Our target is a peptidylprolyl isomerase from the Terrabacteria group, or possibly one domain of it: MCIKPDKNYTATLYTTQGNITIKLHPEYAPVTVNNFVVLAANGYYNGITFWDAPDWEIQGGDPLGNGRGGPGYTLPEEKTNGLKWDPGSVGMARIPGGPVNGSQFFITKLPWPGAGPTAAYNYFGEVTGGLLDHVAAITPGDRINTITITVS

Our starting binder is a nanobody: QVQLQESGGGLVQPGGSLRLSCAASGFLDGNDLLNWVRQAPGEGREWVSSIFADDDDAYYADSVKGRFTIARDNVKNTLYLLMDSLKSDDTAVYYCARSKGGVPYREDGISSWGQGTQVTVSS

Predicted complex (target, then binder):
Amino acid sequence: MCIKPDKNYTATLYTTQGNITIKLHPEYAPVTVNNFVVLAANGYYNGITFWDAPDWEIQGGDPLGNGRGGPGYTLPEEKTNGLKWDPGSVGMARIPGGPVNGSQFFITKLPWPGAGPTAAYNYFGEVTGGLLDHVAAITPGDRINTITITVS
Amino acid sequence: QVQLQESGGGLVQPGGSLRLSCAASGFLDGNDLLNWVRQAPGEGREWVSSIFADDDDAYYADSVKGRFTIARDNVKNTLYLLMDSLKSDDTAVYYCARSKGGVPYREDGISSWGQGTQVTVSS
Repeated sequence: MCIKPDKNYTATLYTTQGNITIKLHPEYAPVTVNNFVVLAANGYYNGITFWDAPDWEIQGGDPLGNGRGGPGYTLPEEKTNGLKWDPGSVGMARIPGGPVNGSQFFITKLPWPGAGPTAAYNYFGEVTGGLLDHVAAITPGDRINTITITVS
Repeated sequence: QVQLQESGGGLVQPGGSLRLSCAASGFLDGNDLLNWVRQAPGEGREWVSSIFADDDDAYYADSVKGRFTIARDNVKNTLYLLMDSLKSDDTAVYYCARSKGGVPYREDGISSWGQGTQVTVSS
């Protein structure tokens, strides 16, 4: 695992609707954050669309652009009890009963009460910039141009 | 996008078998995830099984693995749940539902629900 516990990690998604800034939470989901940072740093997400954007979330990170894709591997469940899924929460997608997707992630636009505090969607980040404008403007077909990771 | 209609429920003895059907219109989007969800008396809805509309990737709740099989027939636009080794705990109204693949499950995010079919397992 390349991430260090005493550092802060921020992902900036440069999208077709403007920049989205995400504070990463390796204290909640260390394997997930490390995987996201590795994929981002290697350009995995470059050009990948947000393939779905209902009123409560946006979802991307699928190289196939249809909800079925991933990086050829899955992630272990990383549960954090007591977390609230407030608007701007970032987690990994999965089919119920299925494994955690290795690259597909979602960002909530509304509170997500249906998952409950113990749901294993690997809460790994929160939006700190662009939630009410750039995330809200995403529609299916908008893209991630690139992701940069800032360590501080 | 569509209407869903379940059928095939009924009264069955423990250890018995039953096949549920869900007829769908507009069943042709290959990226749809097709779901069975059940609700026992006095309880919330419990996810049971899912399958993609265009292939055989299927998923099951731990409580039904090895006993239930989800299947579909694309010619008839019909989803099935084959239930074997039924137990009293399987007594519930069973619903079929459509969602998009890869999204988190949320009951209020399901775009289409059927009306439900009652399965009762009793001696």

The target site combines strand residues, including Trp51, Asp52, Glu57 and Gln59, with loops carrying Trp56, Arg68, Ile95, Pro96 and Trp112. Numbering runs sequentially along each chain, without an antibody scheme. All structures and binding effects here are model predictions, and experiments might show something different. Each variant is compared with its parent, the best design so far.

## Variant 1: F52E

We begin in CDR2 with F52E, which is disfavored by the calculation. An aromatic ring gives way to a carboxylate, but neither design has a reliable placement on the target, so contacts cannot tell us why.

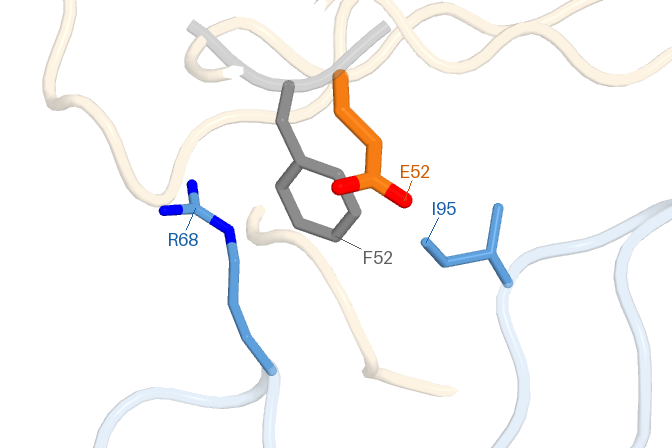
F52E is shown near target Arg68 and Ile95, with the old side chain gray, the new one orange and target residues blue. Throughout, dashed lines are the polar contacts of just the one model drawn; some don't hold up in repeat predictions, and the text doesn't count them.

## Variant 2: L33I and D55Y

For L33I in CDR1 with D55Y in CDR2, the predicted effect is negative. One change reshapes a hydrophobic side chain, and the other trades an acid for a ring. There is still no dependable interface to interpret, and we keep the starting design.

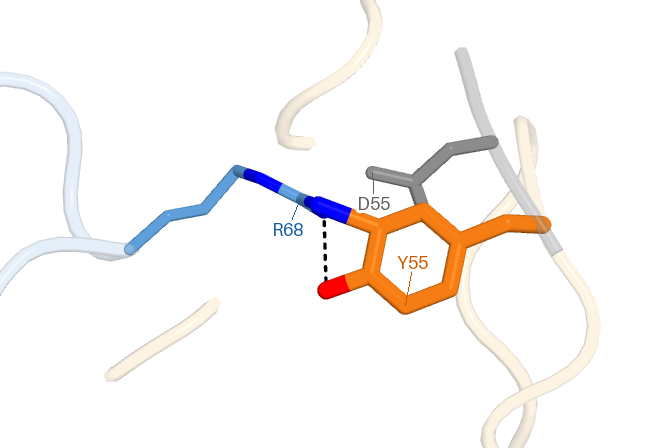
D55Y is shown with target Arg68.

## Variant 3: G30D, L33R and G102Y

Now combine G30D and L33R in CDR1 with G102Y in CDR3, and the modelled interface improves. The nanobody takes up a definite position. Its Tyr102 makes backbone hydrogen bonds to target Gln59 and Gly67 and lies against Arg68, Arg94 and Ile95. Binder Arg33 also meets Ile95, while the backbone of binder Asp30 hydrogen-bonds to Arg68. We cannot divide the credit, and all three changes go forward.

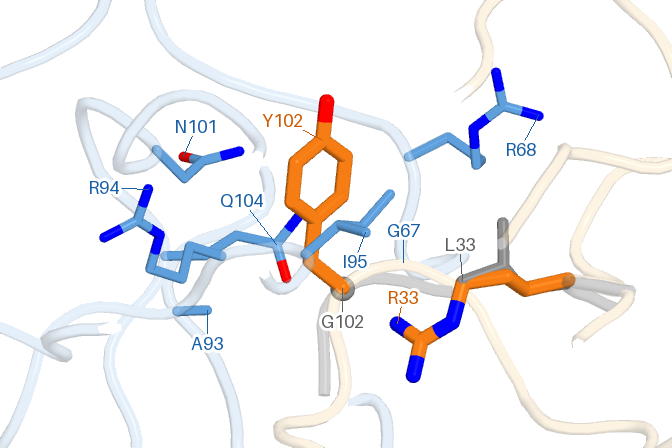
G102Y and L33R appear among target residues including Gly67, Arg68, Arg94 and Ile95.

## Variant 4: Y59F, G101L and Y102S

Y59F in CDR2, with G101L and Y102S in CDR3, is predicted to destabilize the complex severely. In the parent, Tyr59 rests on target Ile95, Gly98 and Pro99, and Gly101 grazes target Trp51, Gly67, Arg68 and Ile95. The variant has no clear docking position. Crowding by leucine or loss of the binder's Tyr102 ring could be responsible, though no change is isolated.

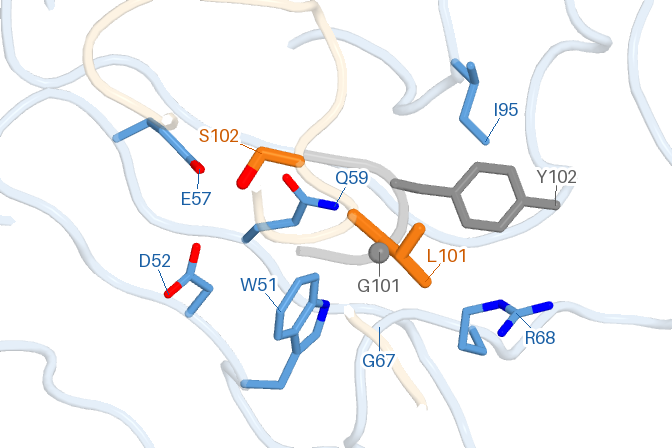
Y102S and G101L are laid onto the parent's pose, near target Trp51, Gln59, Gly67, Arg68 and Ile95.

## Variant 5: K100F and Y102R

The CDR3 pair K100F and Y102R is strongly disfavored by the calculation. The parent's Lys100 leans on target Trp51 and forms a salt bridge with target Asp52, which phenylalanine cannot do. Replacing Tyr102 with arginine would also bring positive charge near target Arg68 and Arg94. Either might explain why the model no longer places the binder reliably.

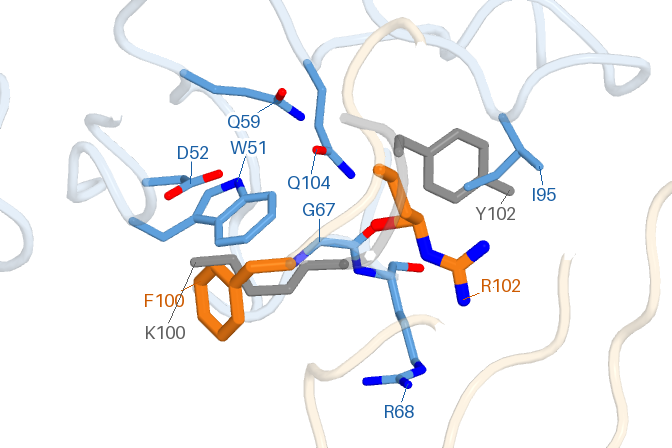
Y102R and K100F are drawn with target residues including Trp51, Asp52 and Arg68.

## Variant 6: R33Y and F52W

With R33Y in CDR1 and F52W in CDR2, the predicted effect is positive. Binder Tyr33 keeps the contact with target Ile95 and extends to Pro96, while binder Trp52 covers Arg68 and Ile95 as phenylalanine did. Elsewhere, binder Tyr59 gains target Gly97, and Lys100 loses its packing against target Trp51. The new rings plausibly suit the nonpolar Ile95 and Pro96 surface, and we keep both.

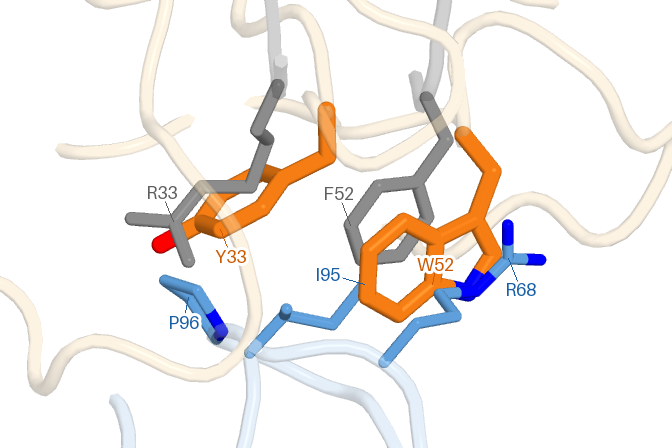
F52W and R33Y are shown beside target Arg68, Ile95 and Pro96.

## Variant 7: N31D

Make the single CDR1 change N31D, and the modelled interface deteriorates sharply. The parent's Asn31 sits against target Asn66; with aspartate, no trustworthy pose emerges. The side chains are similar in size, so we might suspect the extra charge next to binder Asp30.

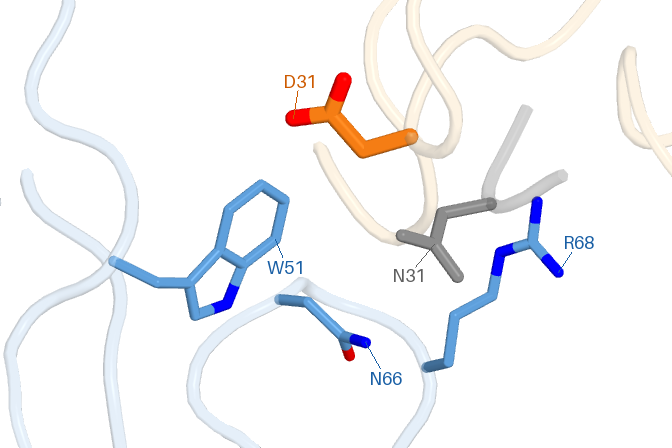
N31D is shown with target Trp51, Asn66 and Arg68.

## Variant 8: D55G

D55G, in CDR2, is predicted to stabilize the complex. Binder Asp55 gives up a salt bridge with target Arg68, and glycine makes no lasting contact. Notice, though, that binder Asp56 takes over the bridge, and binder Val103 gains contact with target Asp52. Perhaps glycine lets the loop adjust or relieves repulsion among its acids. This becomes the parent.

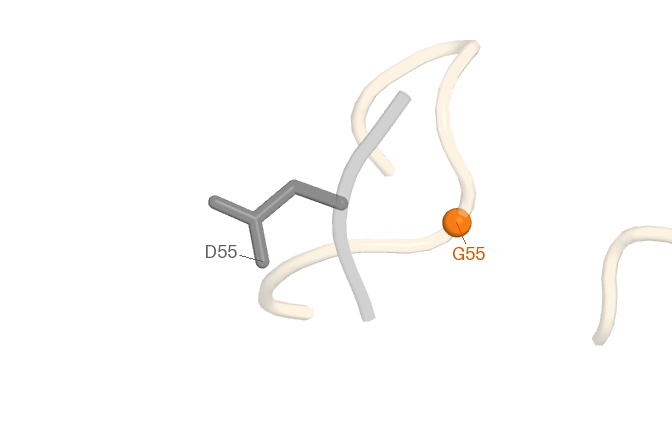
D55G is shown with the old binder laid onto the new pose and no target residue near enough to draw.

## Variant 9: V103Q

The calculation favors V103Q in CDR3. Valine simply rests against target Trp51 and Asp52. Glutamine keeps the Trp51 contact, reaches target Trp56, and hydrogen-bonds to target Asp52 and Glu57. A longer side chain ending in an amide seems to suit this mixture of rings and acids. Binder Ser50 also picks up target Ile95, and we carry the change forward.

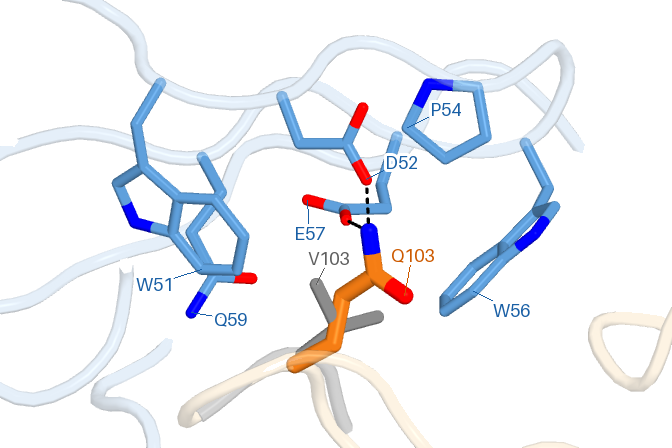
V103Q appears among target residues including Trp51, Asp52, Trp56 and Glu57.

## Variant 10: Y105F

Y105F in CDR3 leaves the modelled interface essentially unchanged. Either ring lies against target Pro96, and the hydrogen bond to target Tyr121 survives because it uses the binder's backbone. The hydroxyl appears dispensable, but without a gain we retain tyrosine.

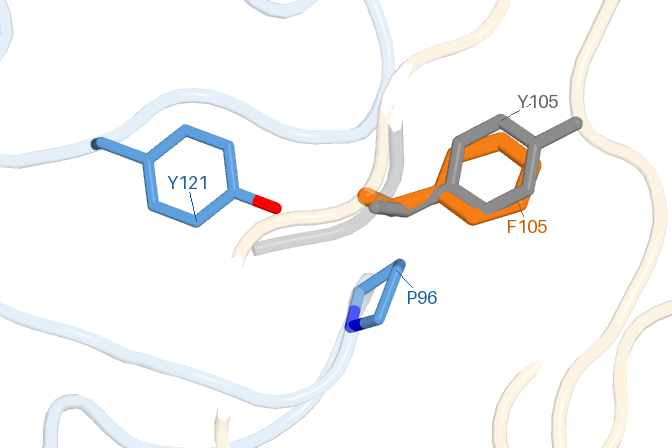
Y105F is drawn with target Pro96 and Tyr121.

## Variant 11: G101Y

For G101Y in CDR3, the predicted effect is strongly negative. Glycine only brushes target Trp51 and Gly67, yet tyrosine leaves the binder without a settled pose. The loop may lack room here, or need a backbone shape that glycine allows. Both readings fit the earlier variant containing G101L.

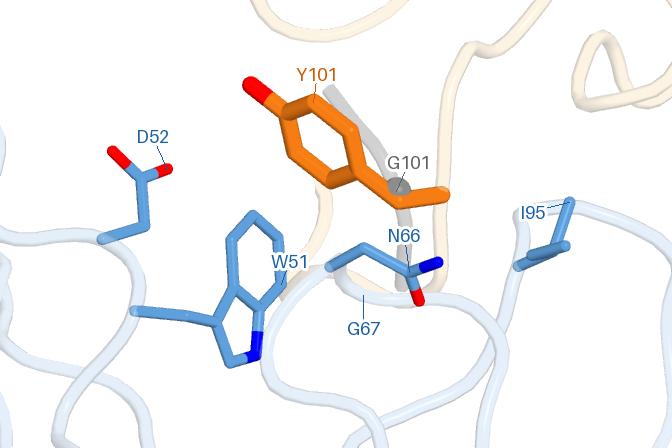
G101Y is shown near target residues including Trp51 and Gly67.

## Variant 12: N31D

On the current parent, N31D is again disfavored by the calculation, though less heavily. Binder Asn31 now contacts target Arg68. Aspartate keeps that contact, adds a salt bridge to it and hydrogen-bonds to target Asn66, while binder Tyr105 gains target Ala115. These attractive-looking contacts do not explain the result, and asparagine stays.

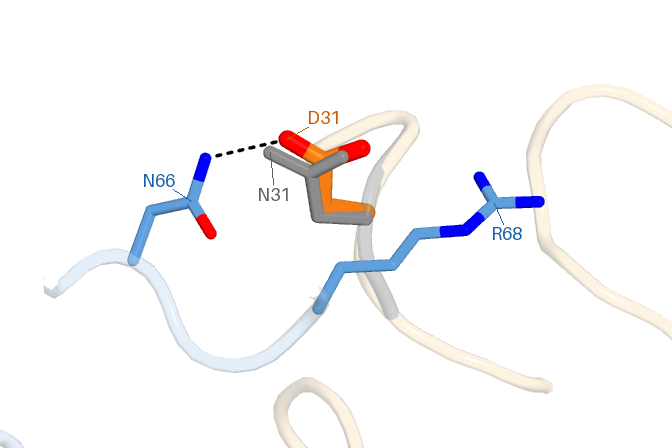
N31D is drawn beside target Asn66 and Arg68.

## Variant 13: Y59H and R106E

When Y59H in CDR2 joins R106E in CDR3, the modelled interface deteriorates greatly. Binder Tyr59 spans target Ile95 and Gly97 through Pro99, whereas histidine retains only Pro99. Glutamate at 106 still touches target Trp56, but loses arginine's contact with Trp112 and its hydrogen bond to the Pro111 backbone, which a carboxylate cannot donate.

The pose also shifts: binder Trp47, in the framework, moves from target Pro96 to Gly98 and Pro99, and CDR1 loses contacts. Either change could contribute.

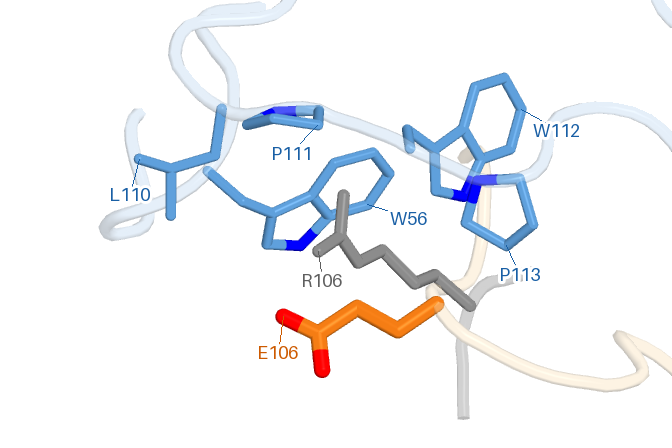
R106E is shown with target Trp56 and Leu110 through Pro113.

## Variant 14: Y59S, Y102H and Q103R

Together, Y59S in CDR2 and Y102H and Q103R in CDR3 are predicted to destabilize the complex greatly. Binder Ser59 hydrogen-bonds to the target's Pro96 backbone but keeps only Gly97 of tyrosine's packing partners. Binder His102 preserves the old contacts and adds hydrogen bonds to target Gly67 and Asn101.

Binder Arg103 forms salt bridges with target Asp52 and Glu57 but leaves Trp56, and binder Lys100 loses its own bridge to Asp52. Lost packing and competition for that acid may outweigh the new polar contacts.

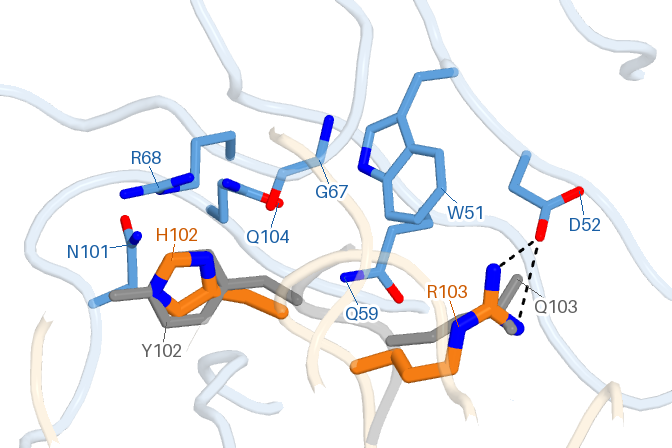
Y102H and Q103R appear with target residues including Trp51, Asp52, Gly67 and Asn101.

## Variant 15: Y33V

The predicted effect of Y33V in CDR1 is about neutral. Valine holds target Ile95 but no longer reaches Pro96. Binder Tyr102 gains Ile95, while binder Ser50 and Tyr59 lose Ile95 and Pro99, respectively. A smaller hydrophobic residue seems sufficient here, but the parent stays.

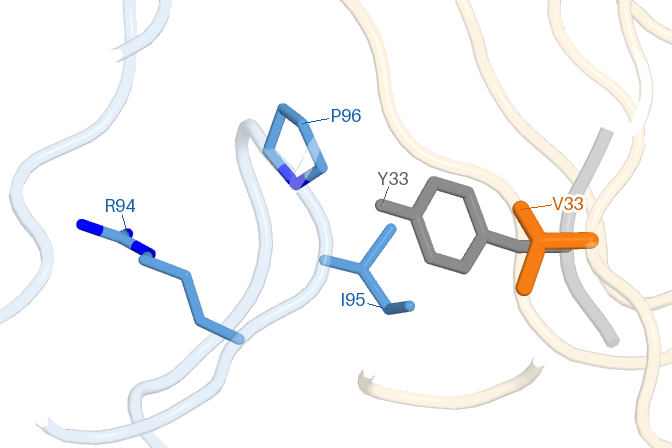
Y33V is shown beside target Arg94, Ile95 and Pro96.

## What this target wants

The best design overall is variant 9, which carries G30D, L33Y, F52W, D55G, G102Y and V103Q and is strongly favored over the start by the calculation: QVQLQESGGGLVQPGGSLRLSCAASGFLDDNDYLNWVRQAPGEGREWVSSIWADGDDAYYADSVKGRFTIARDNVKNTLYLLMDSLKSDDTAVYYCARSKGYQPYREDGISSWGQGTQVTVSS

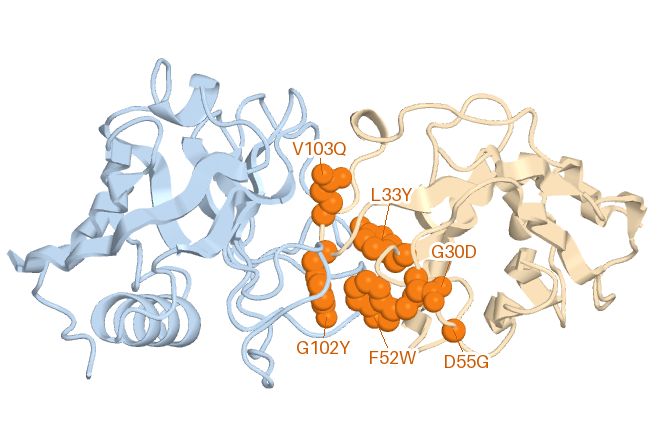
The whole final complex shows the target in pale blue, the binder in pale orange and side chains that differ from the start as orange spheres.

The predictions favor a CDR3 that serves both the target's rings and its polar groups. On the binder, that means a positive Lys100 for target Asp52, a glycine at 101, a tyrosine at 102 that packs while its backbone bonds to target Gln59 and Gly67, and an amide at 103 for target Asp52 and Glu57. Binder Pro104 and Arg106 meet target Trp56 and Trp112.

Along the target's Ile95 to Pro99 loop, they favor nonpolar coverage from binder Trp47, Trp52 and Tyr59, with tyrosine or valine at 33 and tyrosine or phenylalanine at 105. Target Arg68 pairs with the binder's acids Asp54 and Asp56, with glycine preferred between them.

They argue against bulk at binder position 101, aspartate at 31, and the combinations tried that replace Tyr59, Lys100, Tyr102 or Arg106, although those individual costs remain unresolved. Extra hydrogen bonds and salt bridges alone do not ensure better predicted binding.